# Tuning a nanobody against a DUF3606 domain protein

The target is a DUF3606 domain-containing protein from a Phycisphaeraceae bacterium.

Target sequence: MSSQPSIPTPATPEYFDYTRAAREAGISDADLRSLIRIFEGDYPDDLMLRELHVLRACNAVARGMVTIREVLNPPNSQAA

Starting nanobody: EVQLVESGGGLVQAGGSLRLSCVASGITLEDLVLAWYRQPPGNERDWVATIYEDNTAYADSVKGRFTVSRDNAKNTLYLQMNSLEPEDTATYYCWDFDYDIWGQGTLVTVSS

Folding the sequences together gives this model.
Amino acid sequence: MSSQPSIPTPATPEYFDYTRAAREAGISDADLRSLIRIFEGDYPDDLMLRELHVLRACNAVARGMVTIREVLNPPNSQAA
Amino acid sequence: EVQLVESGGGLVQAGGSLRLSCVASGITLEDLVLAWYRQPPGNERDWVATIYEDNTAYADSVKGRFTVSRDNAKNTLYLQMNSLEPEDTATYYCWDFDYDIWGQGTLVTVSS
Repeated sequence: MSSQPSIPTPATPEYFDYTRAAREAGISDADLRSLIRIFEGDYPDDLMLRELHVLRACNAVARGMVTIREVLNPPNSQAA
Repeated sequence: EVQLVESGGGLVQAGGSLRLSCVASGITLEDLVLAWYRQPPGNERDWVATIYEDNTAYADSVKGRFTVSRDNAKNTLYLQMNSLEPEDTATYYCWDFDYDIWGQGTLVTVSS
């Protein structure tokens, strides 16, 4: 089972604080949870890398390089 | 060609300090995700520190003792290691996450 399921809350990130970047990008709490879940799948044992990837995705949305829909709806070859 | 070259490793007594350097060529480090990892003898490679833009993060075992930094003018990543302990003995590698490039490593040996 899991040790502690604390991730669905707006908890303070441990390594990279993506919460400001998410706010700047206009990303809702629900969409942010979905984004975090994507990287939980990719990095199940590496919280630092999960938080880093979430932060970089939020920055890319805030900077207009991608939309939140594109990030959350990642077909195999087109989401990147 | 993209290369990362570490230097600054050596033998140091417990309680001492060292500064490691990682010089990049073929890429500009300023906007990249860069990290230090270490591999103790006979063990797996462990994360030490990461820098991304103005953000830094550290493994618990080194927090407060080690500082990662970047000098964009010299295209160089640094790891300042203070209050060294024998458990810090390892080969230290710099890593460019974006290009998935590793340096060759520099050996740090901390004697008691």

The site combines a helical stretch (target M48, L49, L52, H53, L55, R56, N59 and R63) with loop residues E14, Y15, F16 and D46. Numbering is sequential along each chain, without an antibody scheme. Every structure and binding outcome here is computed, and nothing has been measured.

The binder starts with V33, Y52 and F97 against the helical face, and W47, T50, N55 and A57 around target Y15, F16 and M48. Binder E53 and D98 pair with target arginines. Each variant is built on and compared with the working design, the best one so far.

## 1. F97Y and D98Q

The predicted interaction between the target and the F97Y/D98Q variant suffers. In CDR3, binder F97 rests against target L49, L52, H53 and R56, while D98 forms a salt bridge with R56. The variant has no reliable pose. Adding a hydroxyl near leucines or removing the charge could each be responsible.

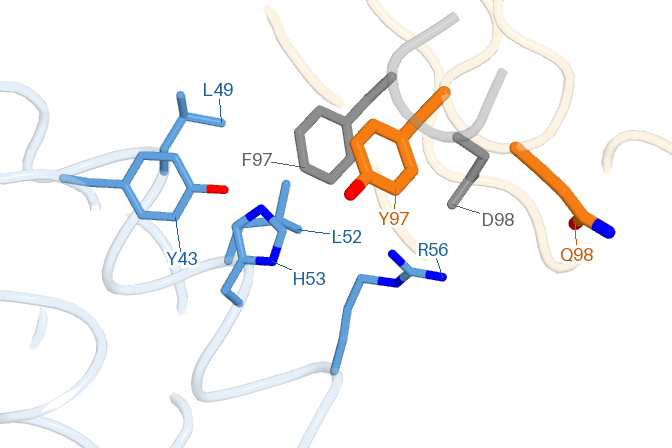
F97Y and D98Q near target L49, L52, H53 and R56, with old side chains gray, new ones orange and target residues blue. Each close-up shows one of several predicted models, with close polar atoms joined by dashes; the description keeps to bonds found in a majority of the models.

## 2. V33L and F97Y

Under V33L and F97Y, predicted affinity moves sharply downward. Binder V33, in CDR1, sits against target L52 and R56, which F97 also touches. Enlarging both may crowd that shared surface, though no dependable pose emerges to show it.

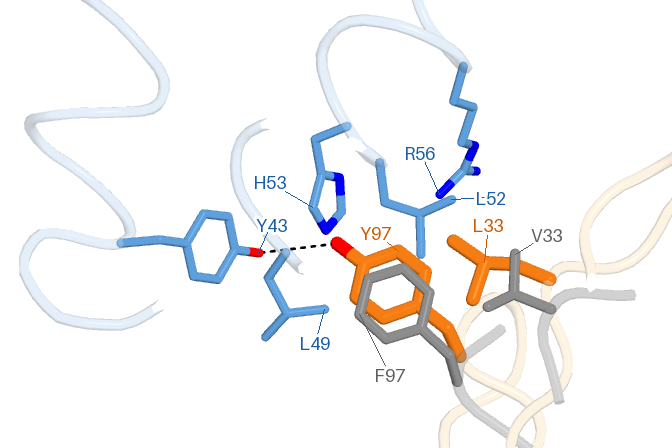
F97Y and V33L beside target L49, L52, H53 and R56.

## 3. Y52L and A57W

The Y52L/A57W set is predicted to fall far below the working design. In CDR2, binder Y52 covers target L52, L55 and R56 and hydrogen-bonds to N59, while A57 tucks against target Y15 and F16. Leucine cannot make that bond, and tryptophan may not fit in alanine's space. The variant's placement is uncertain.

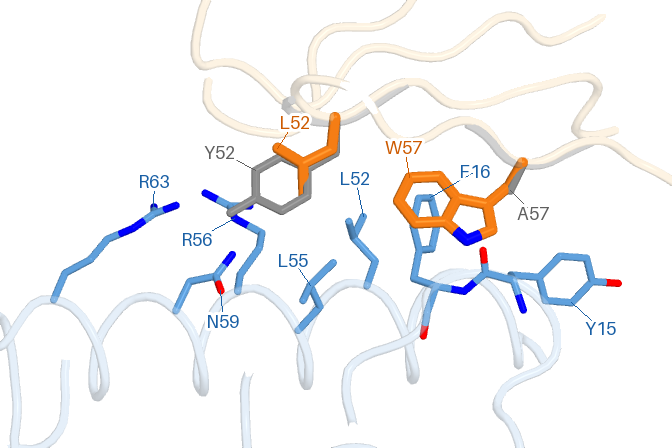
Y52L and A57W, overlaid on the earlier pose, near target Y15, F16, L52 and N59.

## 4. V33I and T50Y

The modelled interaction with the V33I/T50Y variant suffers badly, leaving no convincing pose. Binder T50 lies against target F16 and M48, where a tyrosine ring would need much more room. Isoleucine also adds bulk beside target L52, so the cause remains ambiguous.

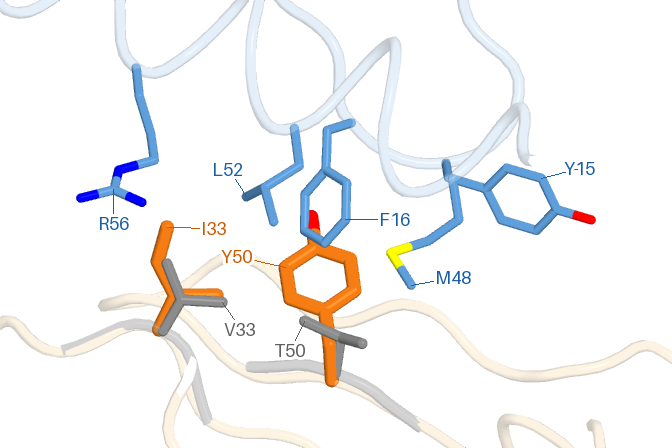
T50Y and V33I, overlaid on the earlier pose, near target F16, M48, L52 and R56.

## 5. Y52M, Y58V and F97W

With Y52M, Y58V and F97W, computed affinity drops. Binder M52 keeps tyrosine's contacts with target L52, L55 and R56 but loses the hydrogen bond to N59. Binder W97 retains only target H53, and position 58 grazes target Y15 either way. The missing bond is a plausible cost, although it is not isolated.

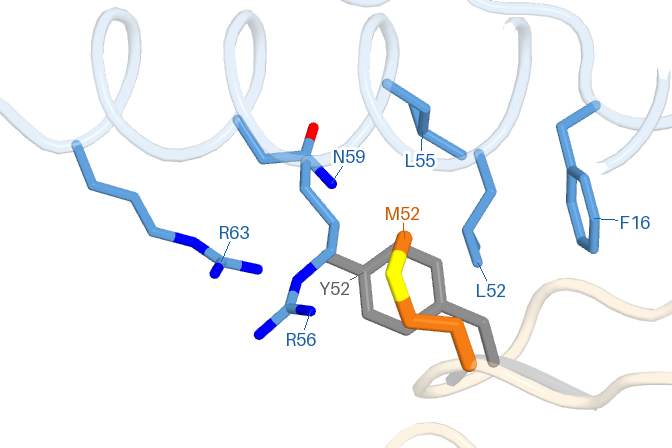
Y52M among target L52, L55, R56 and N59.

## 6. Y52L, E53R and A57W

The Y52L/E53R/A57W set heavily underperforms the working design in prediction. It repeats variant 3 and also puts a positive charge where binder E53 forms a salt bridge with target R63. Repulsion is likely, but the other substitutions already unsettle the pose without it.

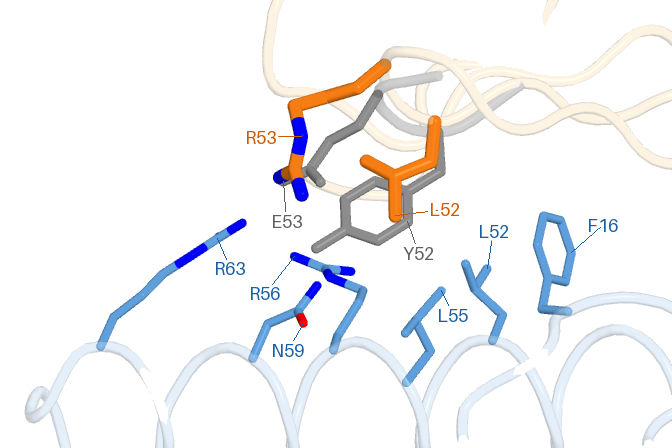
Y52L and E53R, overlaid on the earlier pose, near target L55, N59 and R63.

## 7. T50L, Y52Q and D98L

The predicted interaction with the T50L/Y52Q/D98L variant weakens greatly. These substitutions add bulk beside target F16 and M48, remove the ring covering target L52 and L55, and give up the salt bridge to target R56. With no trustworthy pose, their effects cannot be separated.

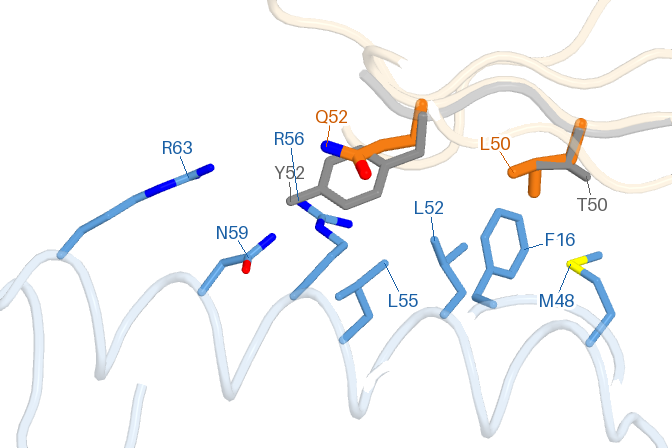
Y52Q and T50L, overlaid on the earlier pose, near target F16, M48, L52 and N59.

## 8. V33W, N55G and Y58R

Under V33W, N55G and Y58R, expected affinity falls steeply and the pose becomes uncertain. Tryptophan may be too large beside target L52 and R56, and glycine removes the side chain touching target F16. Arginine replaces a tyrosine that only skims target Y15.

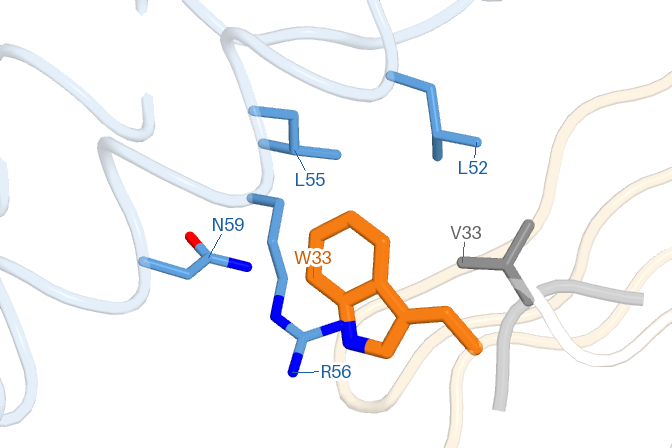
V33W near target L52, L55, R56 and N59.

## 9. T50V and E53H

The T50V/E53H set is predicted to trail the working design, and it finds no settled pose. Valine keeps threonine's shape beside target F16 and M48 but lacks its hydroxyl. Histidine removes the negative charge facing target R63. Either could matter, though crowding is an unlikely explanation for valine.

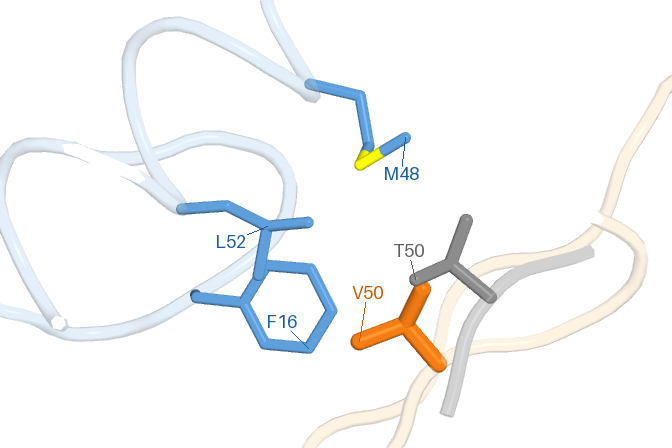
T50V beside target F16, M48 and L52.

## 10. T50I, F97Y and D98F

The computed interaction with the T50I/F97Y/D98F variant suffers severely. The substitutions enlarge binder residues facing target M48 and L49, and phenylalanine cannot replace the charge pairing with target R56. No reliable pose results, as in the earlier variants containing F97Y, each of which has other changes too.

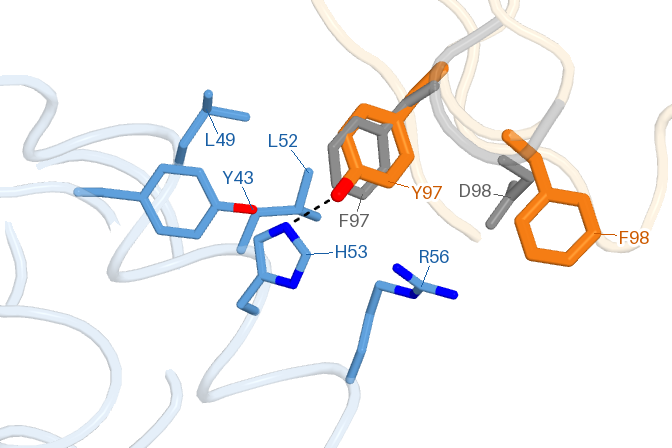
F97Y and D98F near target L49, H53 and R56.

## 11. Y58E and F97L

Under Y58E and F97L, predicted affinity moves upward, and this becomes the working design. Binder L97 keeps target H53 but gives up phenylalanine's contacts with L49, L52 and R56. Binder E58, like the tyrosine, only brushes target Y15.

The contacts do not explain the gain. Since W97 also touches only H53 in the weaker variant 5, that pattern alone does not settle the outcome.

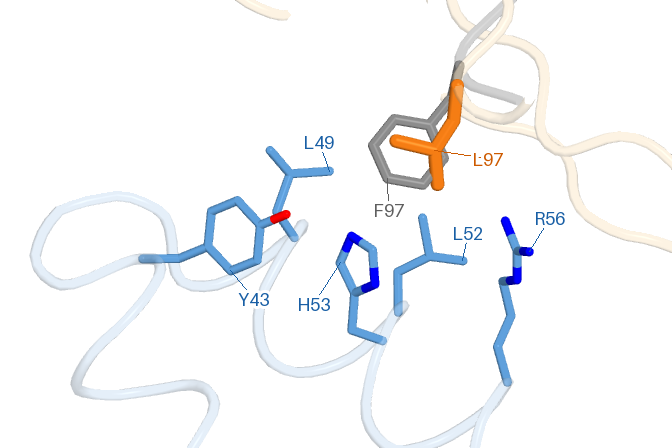
F97L with target L49, L52, H53 and R56.

## 12. T50L and E53S

The T50L/E53S set is predicted to lag far behind the working design. Binder L50 keeps target F16 and M48 and also reaches L52, while S53 loses the salt bridge to target R63 and finds no lasting partner. The extra hydrophobic contact may fail to repay the lost charge pair, or leucine may itself fit poorly.

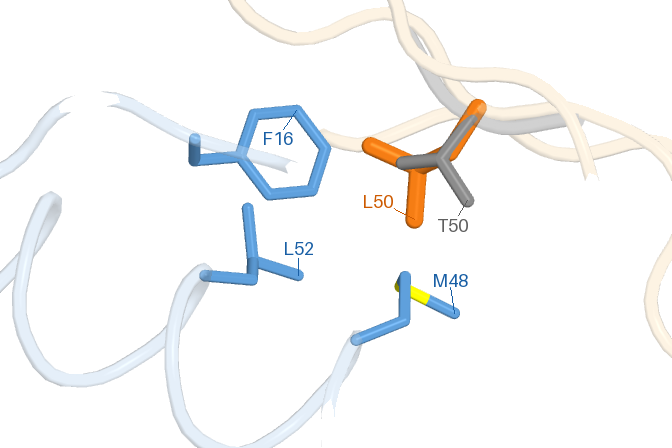
T50L against target F16, M48 and L52.

## 13. L32D and V33T

The predicted interaction with the L32D/V33T variant benefits, and both substitutions carry forward. Binder T33 still rests on target L52 and now hydrogen-bonds to R56. Threonine offers a hydroxyl at about valine's size, which suits a spot between a leucine and an arginine. Binder position 32 has no stable target contact before or after, so the new bond is the likelier explanation, though L32D may contribute.

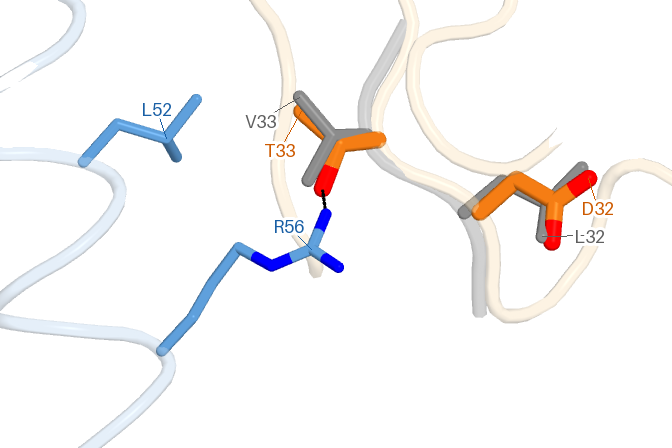
V33T and L32D with target L52 and R56.

## 14. A57K and L97T

With A57K and L97T, modelled affinity drops sharply, and no credible pose remains. Lysine brings a long, charged chain to alanine's spot against target Y15 and F16. Threonine offers target H53 less hydrophobic surface than leucine does. Either could contribute.

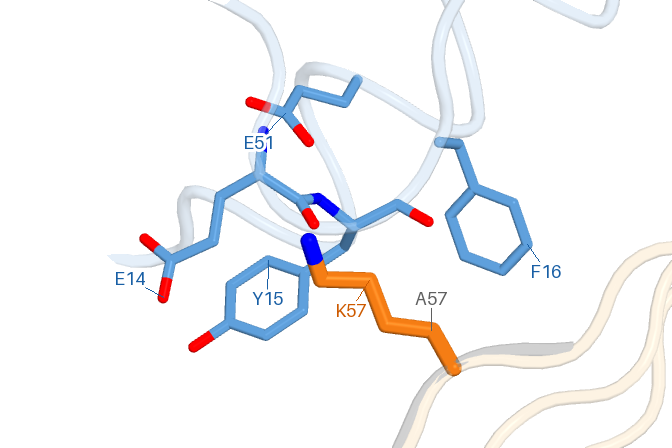
A57K, overlaid on the earlier pose, near target E14, Y15, F16 and E51.

## 15. T33L, Y52W and T56Y

The T33L/Y52W/T56Y set stands far below the working design in prediction. It removes the hydroxyl-bearing side chains that bond to target R56 and N59, and enlarges binder T56, which only lightly touches target Y15 and F16. Lost bonds and crowding are both plausible, but the pose is too uncertain to tell.

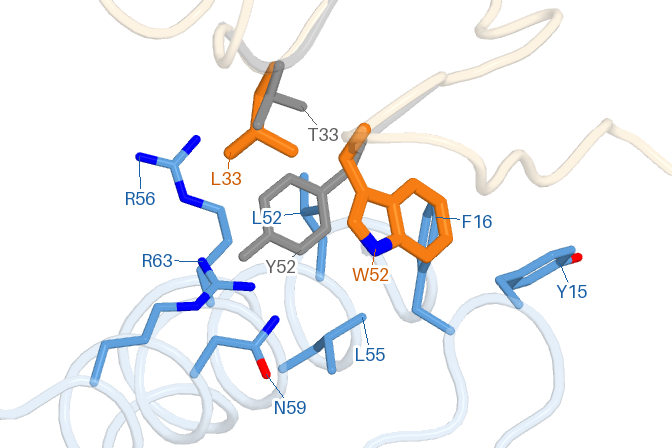
Y52W and T33L, overlaid on the earlier pose, near target L52, L55, R56 and N59.

## 16. L29I, N55I and A57S

The modelled interaction with the L29I/N55I/A57S variant improves, making it the working design. Binder S57 keeps alanine's contacts with target Y15 and F16 and adds a hydrogen bond to the Y15 backbone. Binder I55 meets target F16 as asparagine does, but with a hydrophobic side chain that should suit the ring better.

Binder position 29 makes no sustained target contact either way, and T50 loses touch with target M48. The gain belongs to the set as a whole.

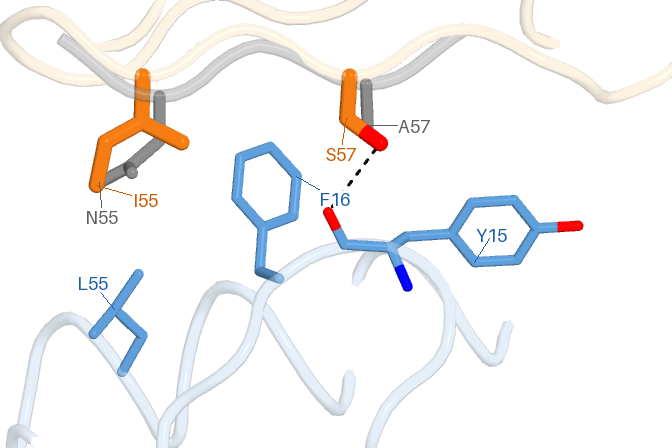
A57S and N55I beside target Y15, F16 and L55.

## 17. S57Y and E58Q

Under S57Y and E58Q, predicted affinity moves far downward, with no dependable pose. Tyrosine is unlikely to reproduce serine's bond to the target Y15 backbone, and glutamine neutralizes a residue that just grazes Y15. Crowding at binder position 57 would fit the earlier tryptophan and lysine results.

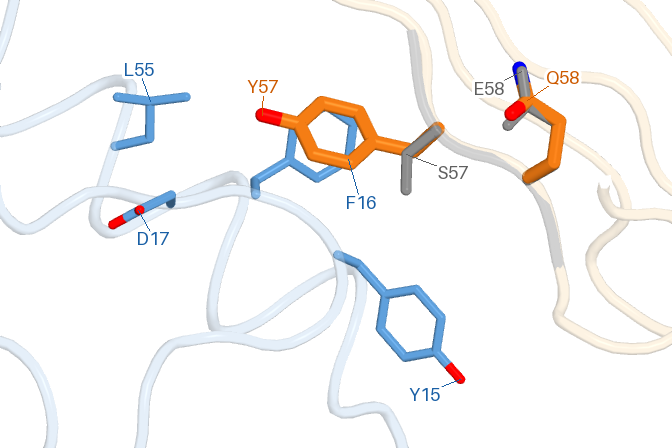
S57Y and E58Q, overlaid on the earlier pose, near target Y15, F16 and D17.

## What this target wants

The best design is variant 16, carrying L29I, L32D, V33T, N55I, A57S, Y58E and F97L. It is predicted to bind far better than the start, with a confidently modelled interface.

Final sequence: EVQLVESGGGLVQAGGSLRLSCVASGITIEDDTLAWYRQPPGNERDWVATIYEDITSEADSVKGRFTVSRDNAKNTLYLQMNSLEPEDTATYYCWDLDYDIWGQGTLVTVSS

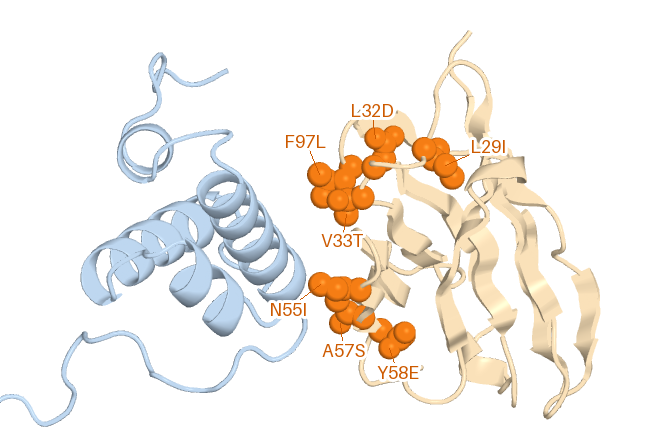
The final complex, with the target pale blue, the binder pale orange and side chains that differ from the start as orange spheres.

The predictions favor small hydroxyl-bearing residues where polar partners adjoin hydrophobic surface: binder T33 bonding to target R56, and S57 to the target Y15 backbone. They also favor keeping binder Y52, which covers the helical face and bonds to target N59, and acidic E53 and D98 opposite target R63 and R56.

Hydrophobic contact comes from binder W47 on target Y15 and M48, T50 and I55 on F16, W95 on L49, and L97 on H53. Binder E58 accompanies a gain without a clear role, and D60 remains near like-charged target E14, an untested position.

The predictions discourage large side chains at binder positions 33 and 57, replacing T50 or Y52, and removing either salt bridge. Every variant changes several residues, so these preferences are inferred from combinations.